The surface this nanobody covers has two main parts: one face of a helix, and a strand near the end of the chain whose backbone is open to hydrogen bonding. Both belong to a periplasmic protein from Pseudomonadota. Every structure here is predicted, and every outcome is computed from the modelled interface rather than measured.

The target: MNIRTAFALCAIALSAAAAAYAKEIKIDANNTPYSEADAQKLAATAVGMGVKEPISLNGGSGSITVSGSSATQCVFKVGNGGALQIQGLNCK

The starting nanobody, numbered sequentially along its chain: QVQLQESGGGLVQAGGSLRLSCAASRSDFRLALVNWYRQPPGMQRELVATIVSLDRISYADSVKGRFTISRDRARNTVYLQMNSLKPEDTGVYYCNALLRRPGRGSAYSYWGQGTQVTVSS

A model of the two together, with the target as the first chain:
């Protein structure tokens, strides 16, 4: 799944495009190897925990630090594979 | 100790509907980021749907327009409504979620044990 495909569908159905659908989260920095869709999943999860846009994703060994304009910062523990596997998170 | 539990699977004829439920076994845990996966017979587990928040939901292309993921915050439960079911939807459906306690900054990933969905032609 990617966001470009969703936009093409919404362009044809104006009434459906006006319905409450998810907006892309503003990500100003992303040094992780993950896809745009996976970056959005991480960002959205962190926003639900209190991180505010714009979002920065900073990858480390087995972890991703997600921060924004609020004081809240979240560290995700992730698997070693190429696909995003969220094992947990800790937000402070 | 907390667990995720799926329910609502069963045998249904093609064109029918089922609603799956996913809930934490303890009421002091909240479901954050919920995925539904399925494993068809003899195949690898595949992602079906994700809900991060009420306004951020995604689906696999194979189920778009037929399946709806939703959340009932009062019951602390996530649902997968499956309509227009096809034999190829047959498989074990798993809930995967981050579970957290309110007021805590930590959440951990859990898997349910799965619920069988069988769609006969």
């Amino acid at each position: 799944m990617n966001i470009r495909t969703a936009f093409a569908l919404c362009a044809i159905a104006l009434s459906a495009a006006a319905a409450a659908y998810a907006k892309e989260i503003k990500i100003d920095a992303n040094n992780t190897p993950y896809s745009e869709a996976d970056a959005q999943k991480l960002a959205a999860t962190a926003v639900g925990m209190g991180v505010k846009e714009p979002i920065s994703l900073n990858g480390g060994s087995g972890s991703i630090t997600v921060s924004g304009s609020s004081a809240t910062q979240c560290v995700f523990k992730v698997g070693n594979g190429g696909a995003l596997q969220i094992q947990g998170l800790n937000c402070k | 100790q907390v667990q995720l539990q799926e329910s609502g699977g069963g045998l249904v004829q093609a064109g029918g509907s089922l609603r799956l439920s996913c809930a934490a076994s303890r009421s002091d845990f909240r479901l954050a980021l919920v995925n539904w996966y399925r494993q068809p017979p003899g195949m690898q587990r595949e992602l079906v749907a994700t809900i991060v928040s009420l306004d951020r939901i995604s689906y696999a292309d194979s189920v778009k327009g037929r399946f709806t993921i939703s959340r009932d915050r009062a019951r602390n439960t996530v649902y997968l409504q499956m309509n227009s079911l096809k034999p190829e939807d047959t498989g074990v459906y798993y809930c995967n979620a981050l579970l957290r306690r309110p007021g805590r900054g930590s959440a951990y990933s859990y898997w349910g044990q799965g619920t069988q969905v069988t769609v006969s032609s």

At the start, the binder's CDR1 and CDR2 loops meet the helix, while CDR3 runs along the strand. Each candidate is made from the best design so far, called the parent.

The first candidate carries Y108E, at a CDR3 tyrosine that only grazes target Q87 and G88. It comes out ahead in the prediction and becomes the parent. The glutamate touches the same pair just as lightly, while binder S106 trades its hydrogen bond to target N90 for packing. These contacts do not explain the gain.

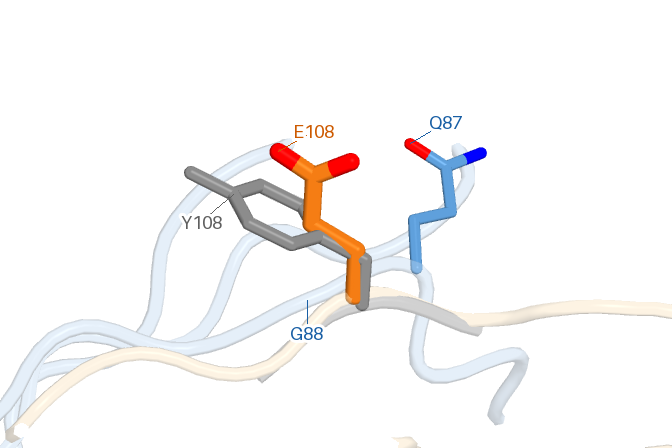
Y108E beside target Q87 and G88, with the old side chain gray, the new one orange and target residues blue. Throughout, dashed lines are the polar contacts of just the one model drawn; the description keeps to bonds found in a majority of the models.

L33T replaces a CDR1 leucine resting against target I86. The candidate falls far behind in the prediction, with no reliable placement on the target. Threonine is shorter and branches closer to the backbone, which may suit this spot poorly.

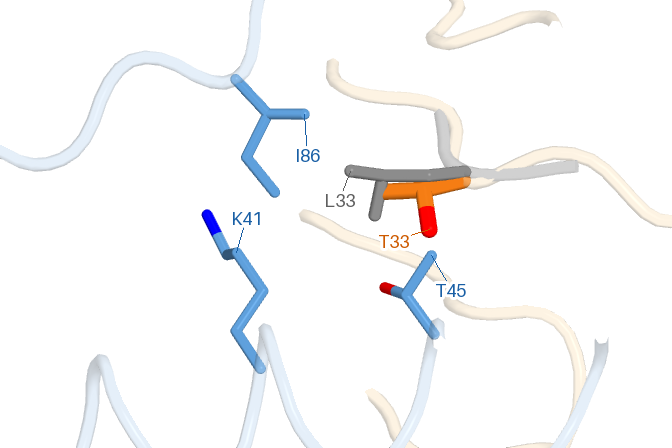
L33T laid onto the parent's pose, near target K41, T45 and I86.

L33F changes the same leucine, together with S109L at a CDR3 serine that packs against target Q87 and pairs with its backbone. This candidate comes out behind. The phenylalanine reaches target K41 as well as I86, and L109 keeps the serine's contacts, but binder N35 loses a hydrogen bond to K41. The ring may disturb the lysine's surroundings, though either mutation could be responsible.

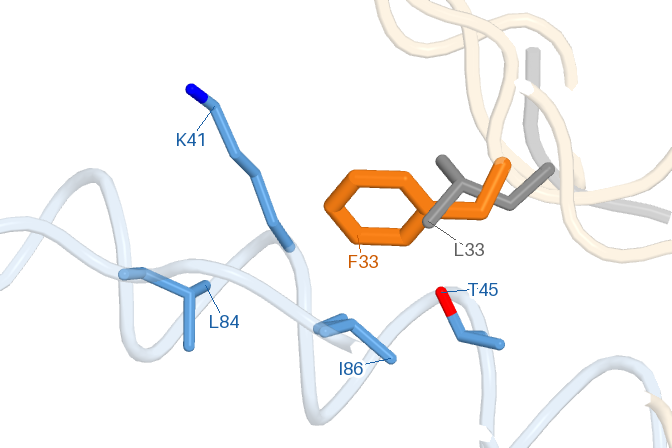
L33F among target K41, T45, L84 and I86.

In CDR2, V52S alters a valine lying on A44 and T45 of the target helix. The prediction puts it far behind, without a dependable pose. Serine probably offers too little nonpolar surface to cover the methyl groups there.

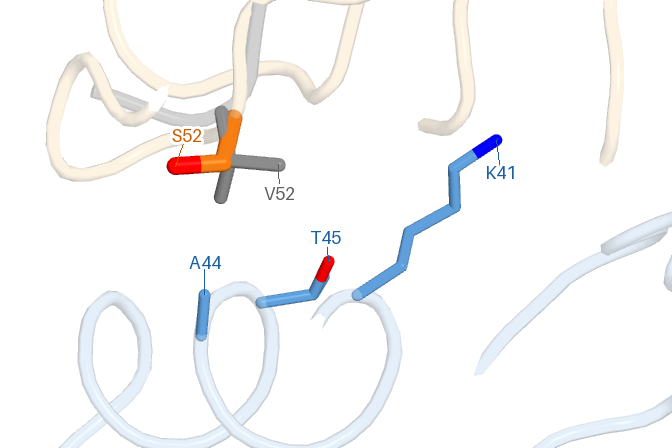
V52S laid onto the parent's pose, with target K41, A44 and T45.

The next candidate combines N35R, L98D and G105Y. In the parent, N35 of CDR1 hydrogen-bonds to target K41, while in CDR3 L98 contacts target I86 and G88, and G105 pairs with the backbone of target C91. It comes out far behind, and its placement is uncertain. An arginine beside a lysine and a carboxylate on a nonpolar patch are both plausible causes.

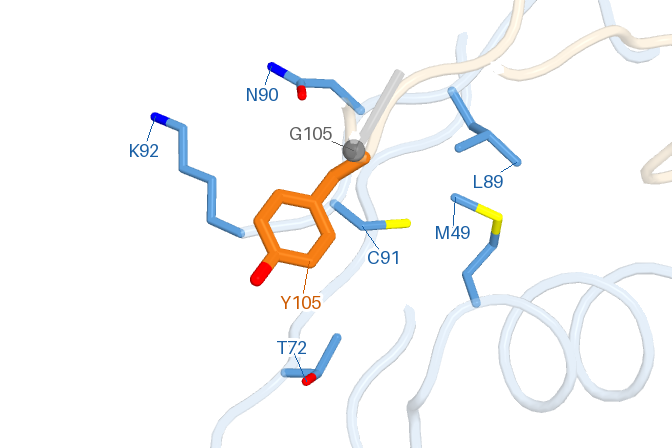
G105Y laid onto the parent's pose, near target N90, C91 and K92.

E108G removes the glutamate side chain that brushes target Q87 and G88. The result lands behind the parent. Binder R56 gains a hydrogen bond to the backbone of target K23, but binder A107 stops packing against target L89. Glycine's flexibility may loosen this stretch of CDR3.

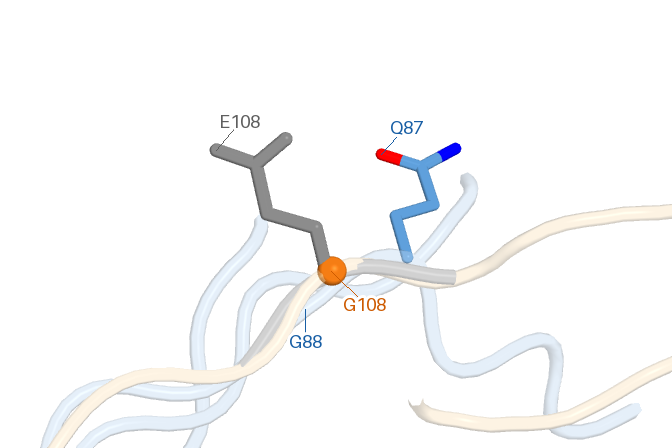
E108G next to target Q87 and G88.

R100L, R104L and A107N arrive together in CDR3. R100 leans on target M49, R104 skims it, and A107 both packs against target L89 and pairs with its backbone. Far behind in the prediction, this candidate has no convincing pose. Asparagine may fit poorly against the leucine, but its effect cannot be separated from the loss of the arginines.

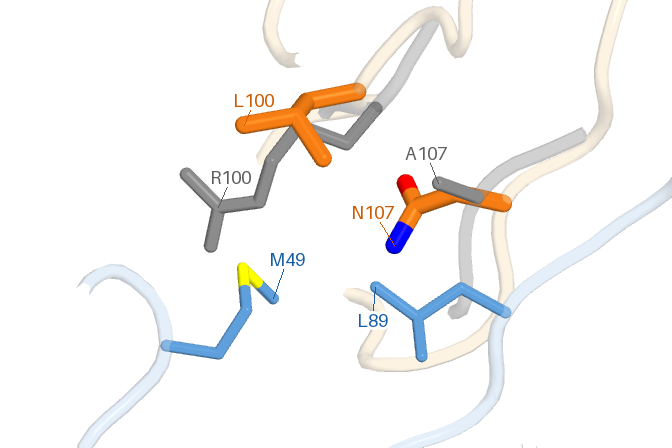
A107N and R100L with target M49 and L89.

R56L swaps out a CDR2 arginine that lies against target I25 and A44. It comes out ahead and is carried forward. The leucine settles on target Q40 and K41, binder V52 also reaches K41, and binder D55 meets target K23, although binder N35 loses its bond to K41. A neutral side chain likely sits more comfortably along the lysine than another positive charge does.

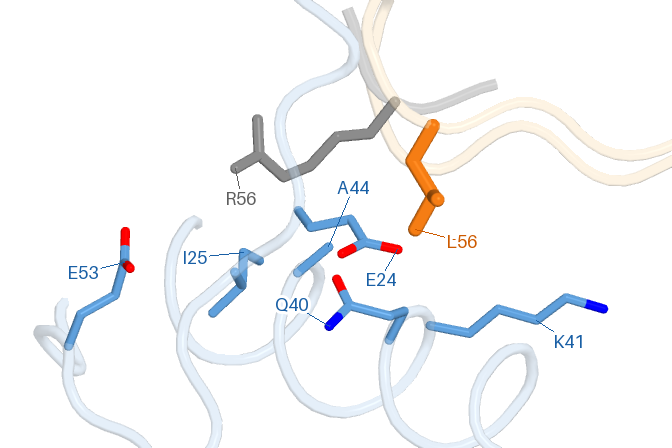
R56L amid target I25, Q40, K41 and A44.

S58D, G105R and S106T span two loops. In CDR2, S58 lightly touches target K41. In CDR3, G105 pairs with target C91, and S106 grazes target L89 and N90. The prediction places the trio ahead, making it the new parent. D58 packs against K41 and forms a salt bridge with it, R105 adds packing to the backbone bond with C91, and T106 rests on N90. Binder L98 also reaches L89. Charge pairing and a closer fit along the strand may both contribute.

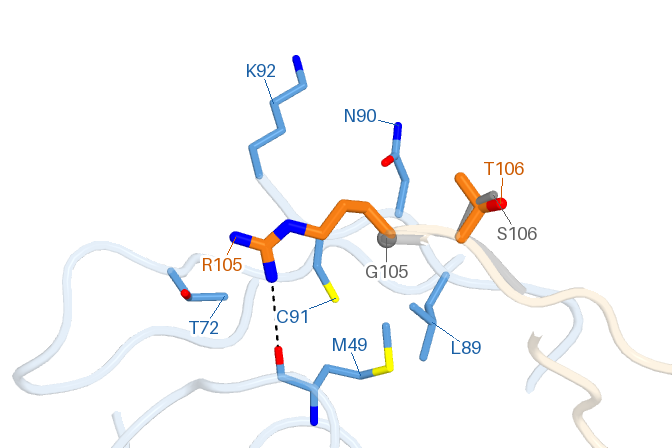
G105R and S106T along target L89, N90, C91 and K92.

L33I rearranges the CDR1 leucine, which now makes only glancing contact with target K41, T45 and I86. It comes out far behind, with no trustworthy pose. Isoleucine is as nonpolar as leucine but shares threonine's branching near the backbone, so shape is the likelier problem in both cases.

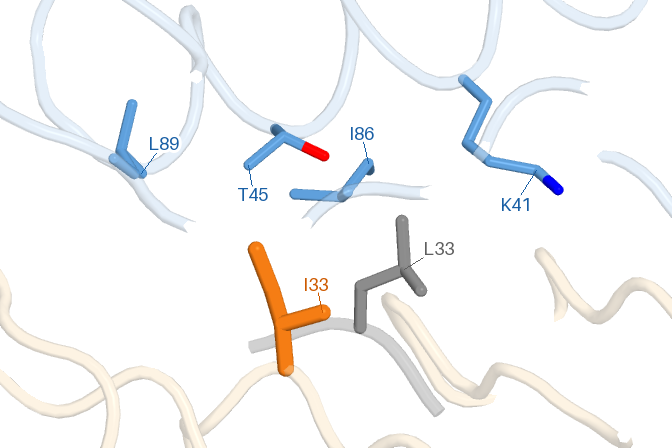
L33I near target K41, T45, I86 and L89.

Another candidate joins T50S, L98Q and S109R. T50 in CDR2 packs against and hydrogen-bonds to target K41, L98 covers target I86, G88 and L89, and S109 bonds to the backbone of target I86 and Q87. The combination drops far behind in the prediction and cannot be placed with confidence. It may disturb the helix and strand contacts at once.

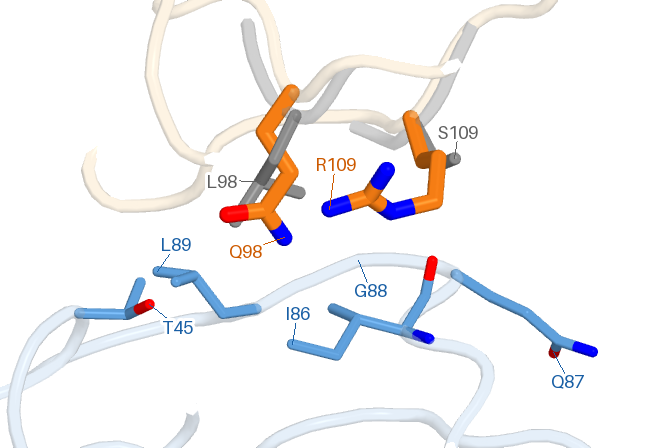
L98Q and S109R laid onto the parent's pose, beside target I86, Q87, G88 and L89.

S109R alone changes that same serine beside target I86 and Q87. This candidate also comes out far behind. The backbone pairing with Q87 survives, but the bond to I86 disappears, binder T50 loses its bond to target K41, and binder L98 no longer packs against target G88 and L89. The long side chain seems to unsettle the interface well beyond its own position.

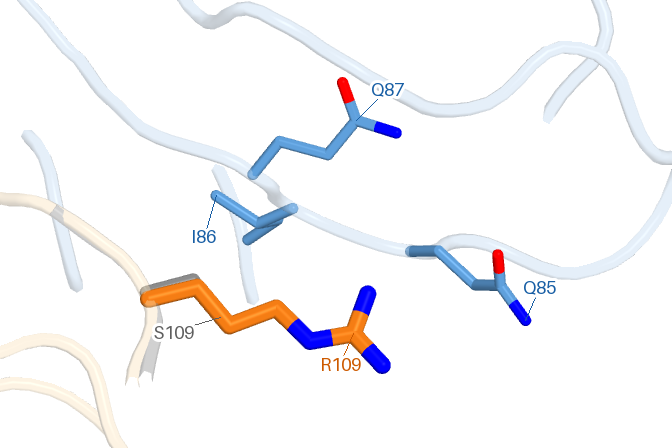
S109R with target Q85, I86 and Q87.

L33Y, D55W and S109N change the leucine that grazes target K41, T45 and I86, a CDR2 aspartate that skims target K23, and the serine bonded to I86 and Q87. Together they come out behind. N109 keeps both bonds and Y33 packs against K41 and I86, but W55 finds only light contacts, and binder T50 loses its bond to K41. As with phenylalanine, a ring at position 33 may crowd the lysine, though that effect is not isolated.

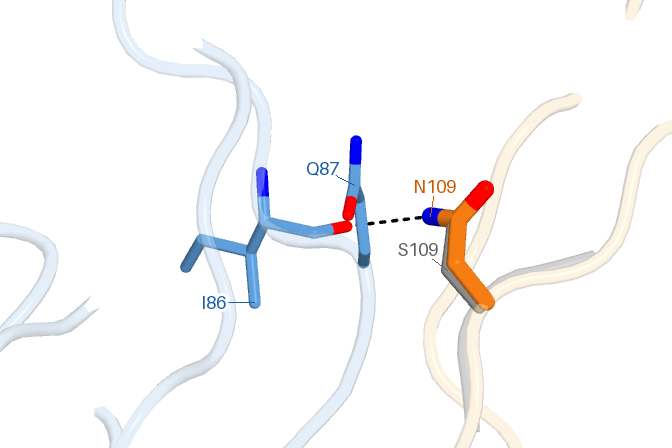
S109N beside target I86 and Q87.

V52W and I57F both sit in CDR2, where the valine rests on target A44 and the isoleucine has no lasting target contact. The prediction leaves this pair far behind. Tryptophan reaches target K41, L84 and I86, while F57 finds no steady partner. Binder T50 loses its hold on K41, and binder L56 leaves target Q40, suggesting that the large ring displaces its neighbours.

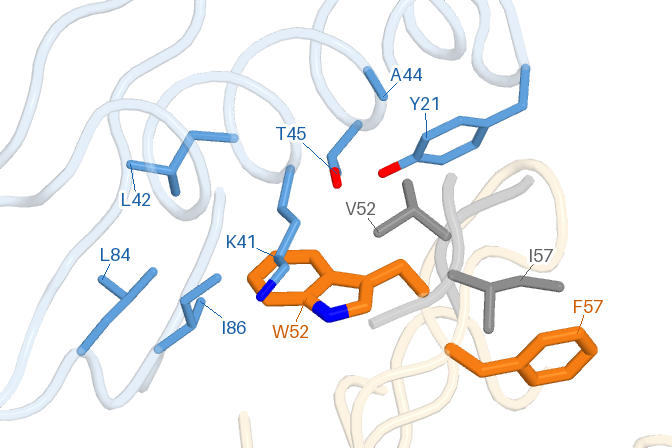
V52W and I57F with target K41, A44, L84 and I86.

D58E, L98F and R100F alter the salt bridge to target K41, the leucine over target I86, G88 and L89, and the arginine on target M49. The candidate ends up far behind, lacking a reliable pose. The longer acid or either ring could spoil the fit.

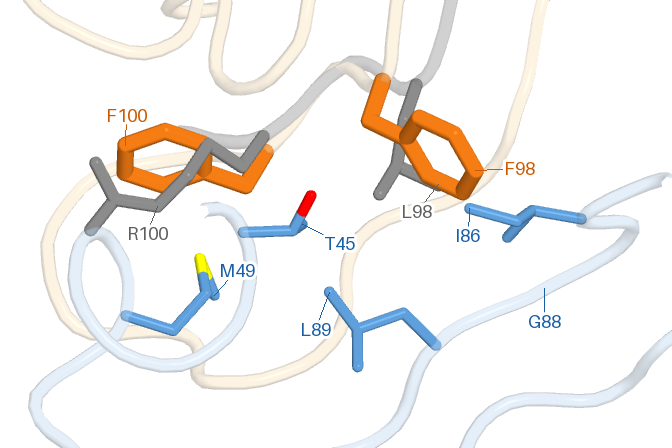
L98F and R100F near target M49, I86, G88 and L89.

L31M and A32L change two CDR1 residues with no consistent target contact. They come out ahead in the prediction, and both are kept. M31 still has no steady partner, but L32 now lies against target T45 and M49. Added nonpolar contact with the helix is a likely reason, although neither mutation is tested alone.

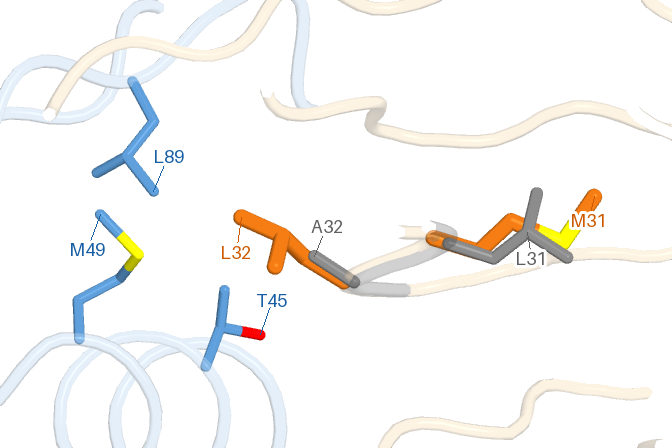
A32L and L31M with target T45, M49 and L89.

That candidate is the best overall, far ahead of the start in the prediction and with a confidently modelled interface. It carries L31M, A32L, R56L, S58D, G105R, S106T and Y108E.

Its sequence: QVQLQESGGGLVQAGGSLRLSCAASRSDFRMLLVNWYRQPPGMQRELVATIVSLDLIDYADSVKGRFTISRDRARNTVYLQMNSLKPEDTGVYYCNALLRRPGRRTAESYWGQGTQVTVSS

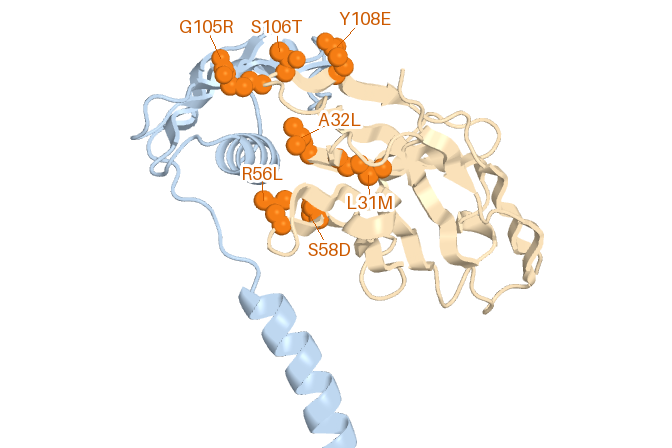
The whole final complex, with the target pale blue, the binder pale orange and side chains that differ from the start as orange spheres.

On the helix, the predictions favor a binder that surrounds target K41, with an aspartate at 58 for its charge, a threonine at 50 for a hydrogen bond, and a leucine at 56 for packing. Modest nonpolar side chains, valine at 52 and leucine at 32, cover target A44, T45 and M49, and binder R100 also rests on M49. Leucine remains the preferred residue at binder position 33 despite its light contacts.

Along the strand, they favor backbone pairing from binder positions 105, 107 and 109 to target C91, L89 and Q87. The best design supports this with arginine at 105, threonine at 106, small residues at 107 and 109, glutamate at 108 and leucine at 98. In the binder, the predictions argue against branching near the backbone at 33, serine at 52, glycine at 108 and arginine at 109. Less certainly, because they appear only in combinations, aromatic rings at 33 or 52 and polar or bulkier residues at 98 are also best avoided.